The target is a polyketide cyclase from Paracoccus.

Target sequence: MSPEARLVRDFWQAMNANDWAGVAERYLAHDFTGLWPQSAEIIDGRDQFVAVNGAFPGQGGWQFEVITLLSEGEQVVSDTRVTQLDLQIVARVITFHRIRNGLIAQQTEFWPDPYPVPEWRSGLLATDPQAARF

The binding site combines two stretches of its surface: a helix running into a loop, and a short helical segment leading into a strand. The binder is a 71-residue helical miniprotein that meets this site with its second and third helices and its tail.

Starting binder sequence: SSKEAVEELIEKYDKKFRELAEKYKKSKNFVKLVRDLGNKMVEEFYEMAKGMSEEEAEEGYRMLLRAMGLI

The two are predicted to dock like this:
């Protein structure tokens, strides 16, 4: 496992403590930027990373499980399941991490939405929630 | 319908979030106030969902999560 991949794995593991300030200090560059293309929002710096994560509902209990992690050079891509047990929230995030000097300098995140089988193809494929788990 | 009720809940809280930001976005407590309001929104949904079928509740919850950007 590359140093870059190990850094990202450790970043997601640290997120499980829900100590956003501690994660930002240990893993993010001082000039960190987060990009959310779906809403065109930008997380400008460590403080905004801490603020936006701290604003999500719940009293802690956000869990992050890396499903797949791939790296090439200074770029890492992670597929992470995100849950909050008390609120029964299940989400998924696909993140492109850019590493610089042993810290995460940029993250571009896509938050896909689960959806029911559309009617136009409802007779074409089987479903298997265990094998194709969201 | 249950969909209309969830849409009304979402609209109600969109207004509350906008008013919260207009009044408190510069407060040191703003982040906590947003989190607290989001918790209230979810709690209100769960109370509403007690009157729904399982299928209606699942669909309504998906609508809520999408509106909150939690996907």
């Amino acid at each position: 496992m590359s140093p870059e991949a190990r850094l990202v794995r450790d970043f997601w593991q640290a997120m499980n403590a829900n100590d956003w300030a501690g994660v930002a200090e240990r893993y993010l560059a001082h000039d960190f930027t987060g990009l959310w293309p779906q809403s065109a929002e930008i997380i400008d710096g460590r403080d905004q990373f801490v603020a936006v994560n701290g604003a999500f509902p719940g009293q802690g209990g956000w869990q992050f499980e890396v499903i797949t992690l791939l790296s090439e050079g200074e770029q890492v891509v992670s597929d992470t399941r995100v849950t909050q047990l008390d609120l029964q929230i299940v989400a998924r995030v696909i993140t492109f991490h850019r590493i610089r000097n042993g810290l995460i300098a940029q993250q571009t995140e896509f938050w896909p939405d689960p959806y029911p089988v559309p009617e136009w193809r409802s007779g074409l494929l089987a479903t298997d929630p265990q094998a194709a788990r969201f | 319908s249950s969909k209309e009720a969830v849409e009304e809940l979402i609209e109600k809280y969109d207004k509350k979030f906008r008013e919260l930001a207009e009044k408190y976005k510069k407060s040191k407590n703003f982040v906590k106030l947003v989190r607290d309001l989001g918790n209230k929104m979810v709690e209100e949904f769960y109370e509403m969902a007690k009157g729904m079928s399982e299928e209606e509740a699942e669909e309504g919850y998906r609508m809520l999560l999408r509106a909150m950007g939690l996907i």

All structures and effects on binding described here are computed rather than measured, and they may be mistaken.

## Mutant 1: position 35

Changing R to F at position 35, in the binder's second helix, is predicted to be very harmful. The arginine hydrogen-bonds to the backbone of target G54 and lies against A55 and F56. Phenylalanine's side chain cannot form that bond, but the mutant cannot be placed reliably on the target, so its contacts are unknown. The starting design is kept.

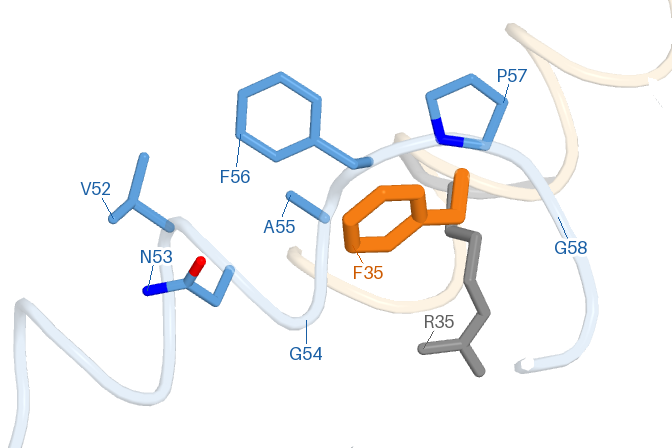
R to F at position 35, overlaid on the earlier design's pose, with the old side chain gray, the new one orange and target V52 to G58 blue. These views use one predicted model apiece and draw its polar contacts as dashes; the text goes by what most predictions agree on, which may be fewer bonds.

## Mutant 2: positions 46 and 58

With Y to R at position 46 and E to D at position 58, predicted binding is improved. On the second helix, Y46 touches target L87 and hydrogen-bonds to its backbone, whereas the flexible R46 bonds to the backbone of target D86. Binder position 58, on the third helix, has no lasting target contact with either side chain. Neither change can be credited alone, and both are carried forward.

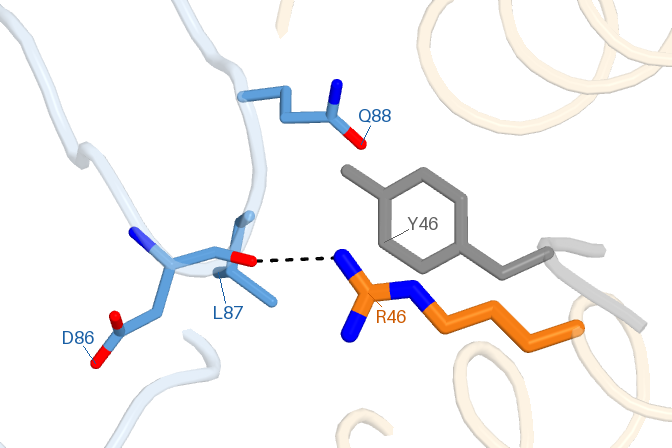
Y to R at position 46, beside target D86, L87 and Q88.

## Mutant 3: position 61

The change from Y to Q at position 61, in the third helix, is predicted to be harmful. Tyrosine rests against target L87 and hydrogen-bonds to its backbone, while glutamine bonds to the Q88 backbone instead. In the binder's tail, I71 gains contact with target D113 and P114, and L70 leaves target I89. The new contacts apparently do not make up for the lost ones, and Y61 stays.

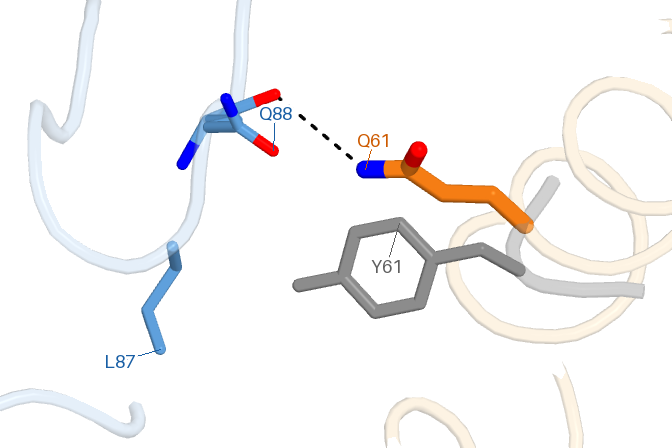
Y to Q at position 61, with target L87 and Q88.

## Mutant 4: position 42

Changing V to I at position 42, in the second helix, is predicted to be helpful. Valine touches only target L87, while isoleucine also reaches P57. Its extra carbon probably fills nonpolar space between the two stretches of the site. This mutant becomes the best design so far.

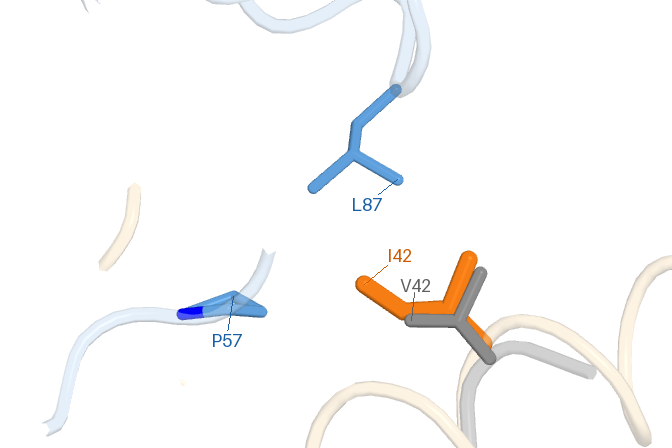
V to I at position 42, with target P57 and L87.

## Mutant 5: position 62

After a change from R to V at position 62, predicted binding is essentially unchanged. Neither side chain holds a steady contact with the target from this third-helix position, which may be why losing the charge matters little. The change is not kept.

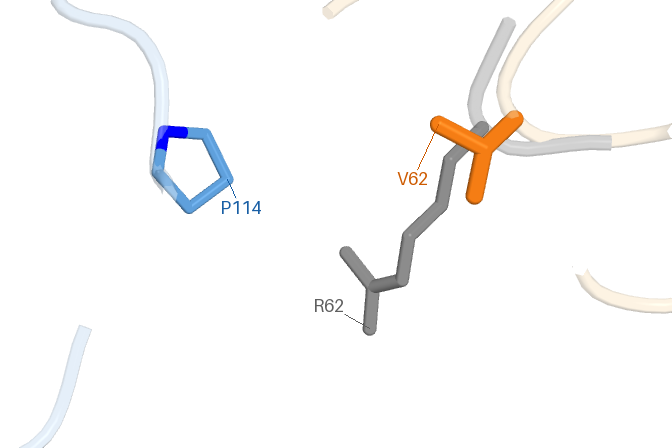
R to V at position 62, shown with target P114.

## Mutant 6: position 68

Changing M to I at position 68 is predicted to be harmless, though it brings no gain. The methionine, late in the third helix, only grazes target P57, and isoleucine makes no persistent contact. So marginal an interaction seems to contribute little. The best design so far retains M68.

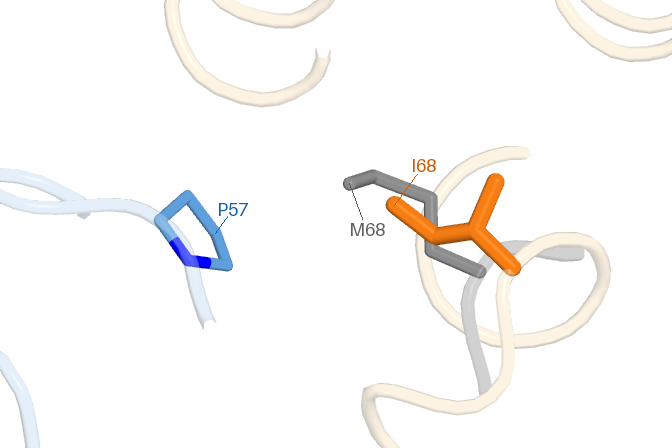
M to I at position 68, near target P57.

## Mutant 7: positions 31 and 42

When V to M at position 31 is combined with I to L at position 42, predicted binding is greatly reduced. Both second-helix positions keep their target partners: A51, G54 and A55 for position 31, and P57 and L87 for position 42. The contacts therefore do not explain the loss. Methionine's length or leucine's different branching may fit poorly, but their effects cannot be separated, and both are dropped.

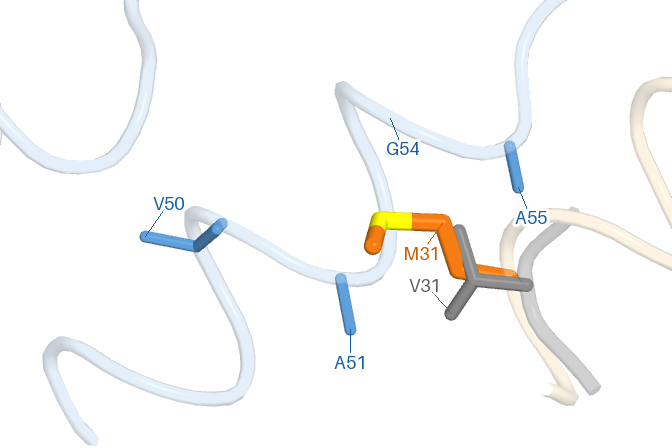
V to M at position 31, with target V50, A51, G54 and A55.

## Mutant 8: position 38

A change from G to F at position 38, in the second helix, is predicted to be very harmful. Glycine only brushes target P57, whereas phenylalanine presses against it. Although this adds nonpolar contact, the helix probably passes too close to the target to accommodate a large ring comfortably. G38 remains.

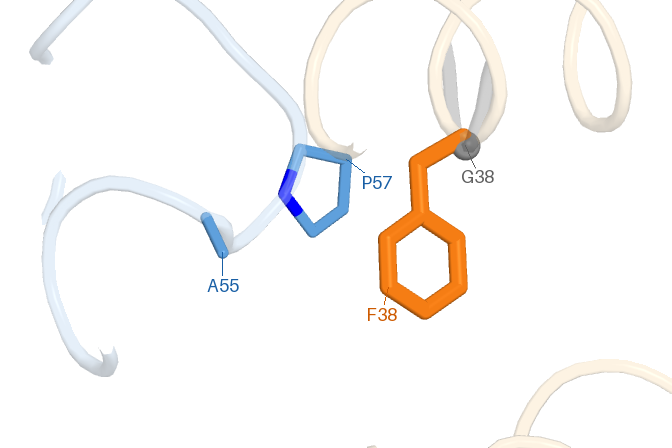
G to F at position 38, beside target A55 and P57.

## Mutant 9: position 31

With V to P at position 31, predicted binding is improved. Valine contacts target A51, G54 and A55; proline keeps A51 and A55, and binder N39 gains a close contact with target G58. Proline is often well tolerated near the start of a helix, as here, and its compact ring may let the second helix settle more snugly. The change joins the best design so far.

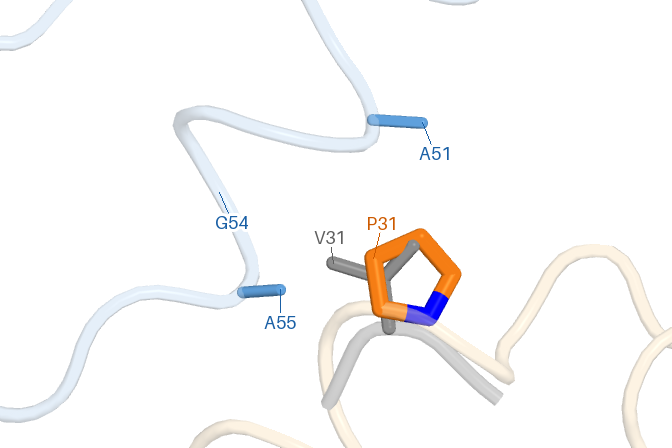
V to P at position 31, with target A51, G54 and A55.

## Mutant 10: position 46

Changing R to F at position 46 leaves predicted binding about the same. The hydrogen bond to the target D86 backbone gives way to contact between the ring and target Q88, while binder L70 loses touch with target I89. The D86 bond thus appears replaceable, at a position that can engage the target in different ways. R46 is retained.

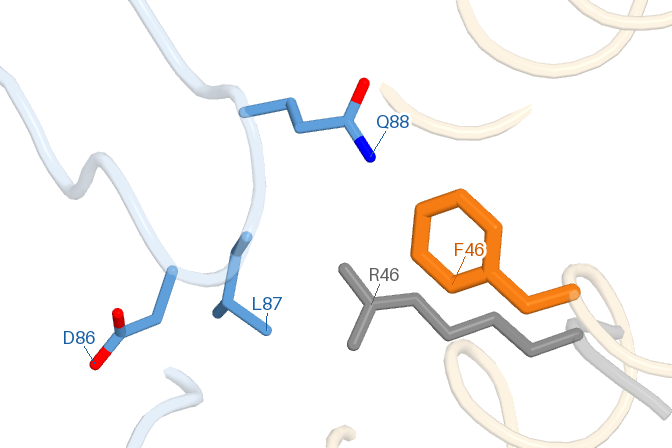
R to F at position 46, alongside target D86, L87 and Q88.

## Mutant 11: position 35

With R to L at position 35, predicted binding is sharply reduced. Leucine touches target A55 and Q59 but lacks arginine's bond to the G54 backbone and its contact with F56. Binder N39 also loses its hold on target P57 and G58, including a hydrogen bond, which suggests that the disturbance spreads along the target loop. R35 stays.

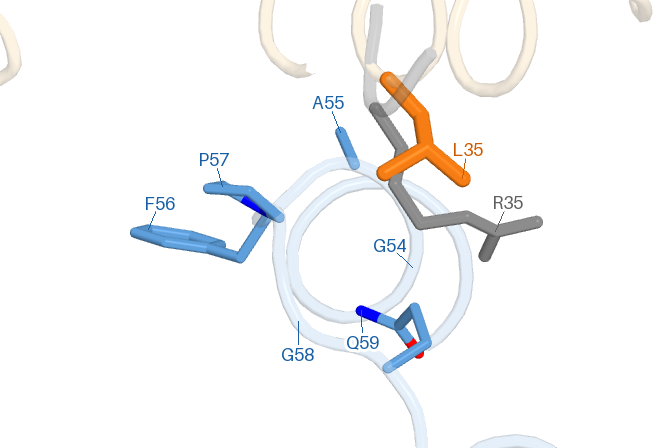
R to L at position 35, with target G54 to Q59.

## Mutant 12: position 35

The change from R to T at position 35 is predicted to be very harmful. Threonine keeps a hydrogen bond to the target G54 backbone, adds bonds to the backbone of A55 and F56, and still lies against F56, though no longer against A55. These contacts do not readily explain so large a loss. Arginine's reach or charge may matter more than hydrogen bonding alone, and it is kept.

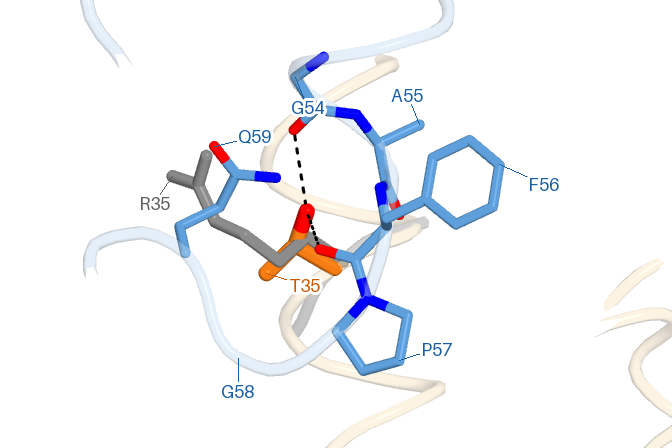
R to T at position 35, beside target G54 to Q59.

## Mutant 13: position 65

Changing L to N at position 65, in the third helix, greatly reduces predicted binding. Asparagine keeps leucine's contact with target I89 and bonds to the target L87 backbone, while binder Y61 loses its own bond there. Elsewhere, binder R35 and M68 gain contact with target Q59 and P57, respectively, but binder N39 and L70 lose their packing against target G58 and P57. The polar amide may compete with Y61 and cover the nonpolar I89 less well. L65 is retained.

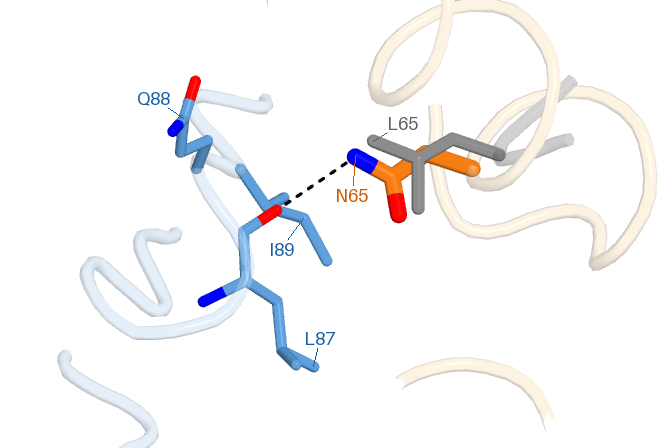
L to N at position 65, with target L87, Q88 and I89.

## Mutant 14: position 61

A change from Y to H at position 61 is predicted to be harmful. Both residues hydrogen-bond to the target L87 backbone and lie against L87 and Q88, so the contacts offer no clear cause. The smaller, more polar ring may cover this surface less effectively. The change is set aside.

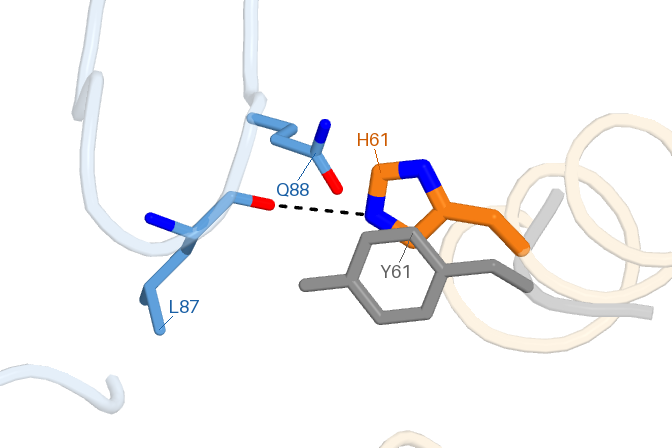
Y to H at position 61, next to target L87 and Q88.

## Mutant 15: position 31

After a change from P to L at position 31, predicted binding is strongly reduced. Leucine touches target A51 and A55 just as proline does, so no lost partner accounts for the result. Its bulk may hold the helix away from these small residues, or proline's rigidity may be missed. P31 stays.

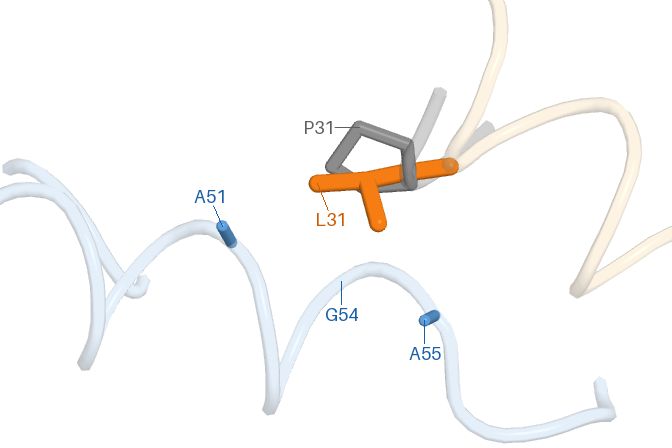
P to L at position 31, with target A51, G54 and A55.

## Mutant 16: position 61

Changing Y to K at position 61 is predicted to be harmful. Lysine keeps the bond to the target L87 backbone and adds one to Q88, but loses the ring's packing against both. Binder R46 gains a salt bridge with target D86, and binder I71 meets target I89. However, binder R35 loses its bond to target G54, and binder N39 fits less closely against target G58. The gains seem not to offset these losses, and Y61 is kept.

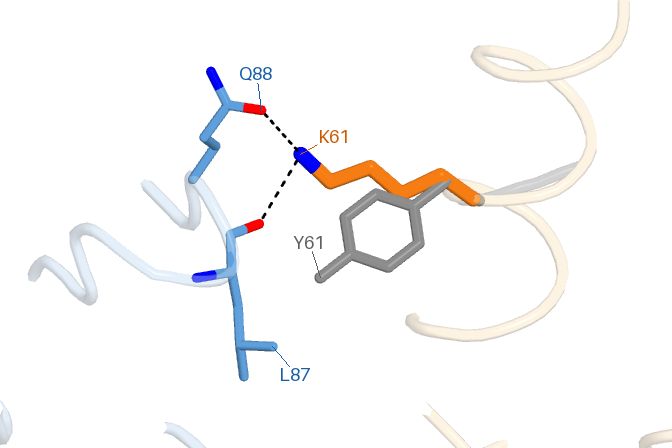
Y to K at position 61, beside target L87 and Q88.

## The final design and what the target favors

The best design overall is mutant 9, whose predicted binding is far better than that of the starting design and whose interface is modelled with confidence. It carries V to P at position 31, V to I at position 42, Y to R at position 46 and E to D at position 58.

Final binder sequence: SSKEAVEELIEKYDKKFRELAEKYKKSKNFPKLVRDLGNKMIEEFREMAKGMSEEEADEGYRMLLRAMGLI

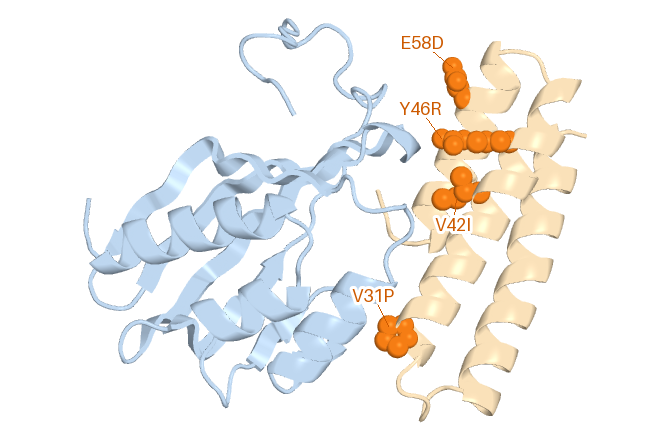
The final complex, with the target pale blue, the binder pale orange and the side chains that differ from the start as orange spheres.

The predictions favor a binder that covers the target's nonpolar side chains while hydrogen-bonding to its exposed backbone. Along target A51 to G58, they favor a compact proline at binder position 31 and arginine at 35, accompanied by contacts from binder V34, N39 and L70, which are not varied here. Isoleucine at binder position 42 spans target P57 and L87. Along target L87 to I89, the preferred binder residues are tyrosine at 61, offering both a broad ring and a hydrogen bond, and nonpolar leucine at 65. Binder position 46 accepts arginine or phenylalanine, and positions 62 and 68 tolerate the changes tried.

In the binder, the predictions argue against bulky side chains at 31 and 38, a polar amide at 65, and replacing R35 or Y61, even when the replacement adds hydrogen bonds.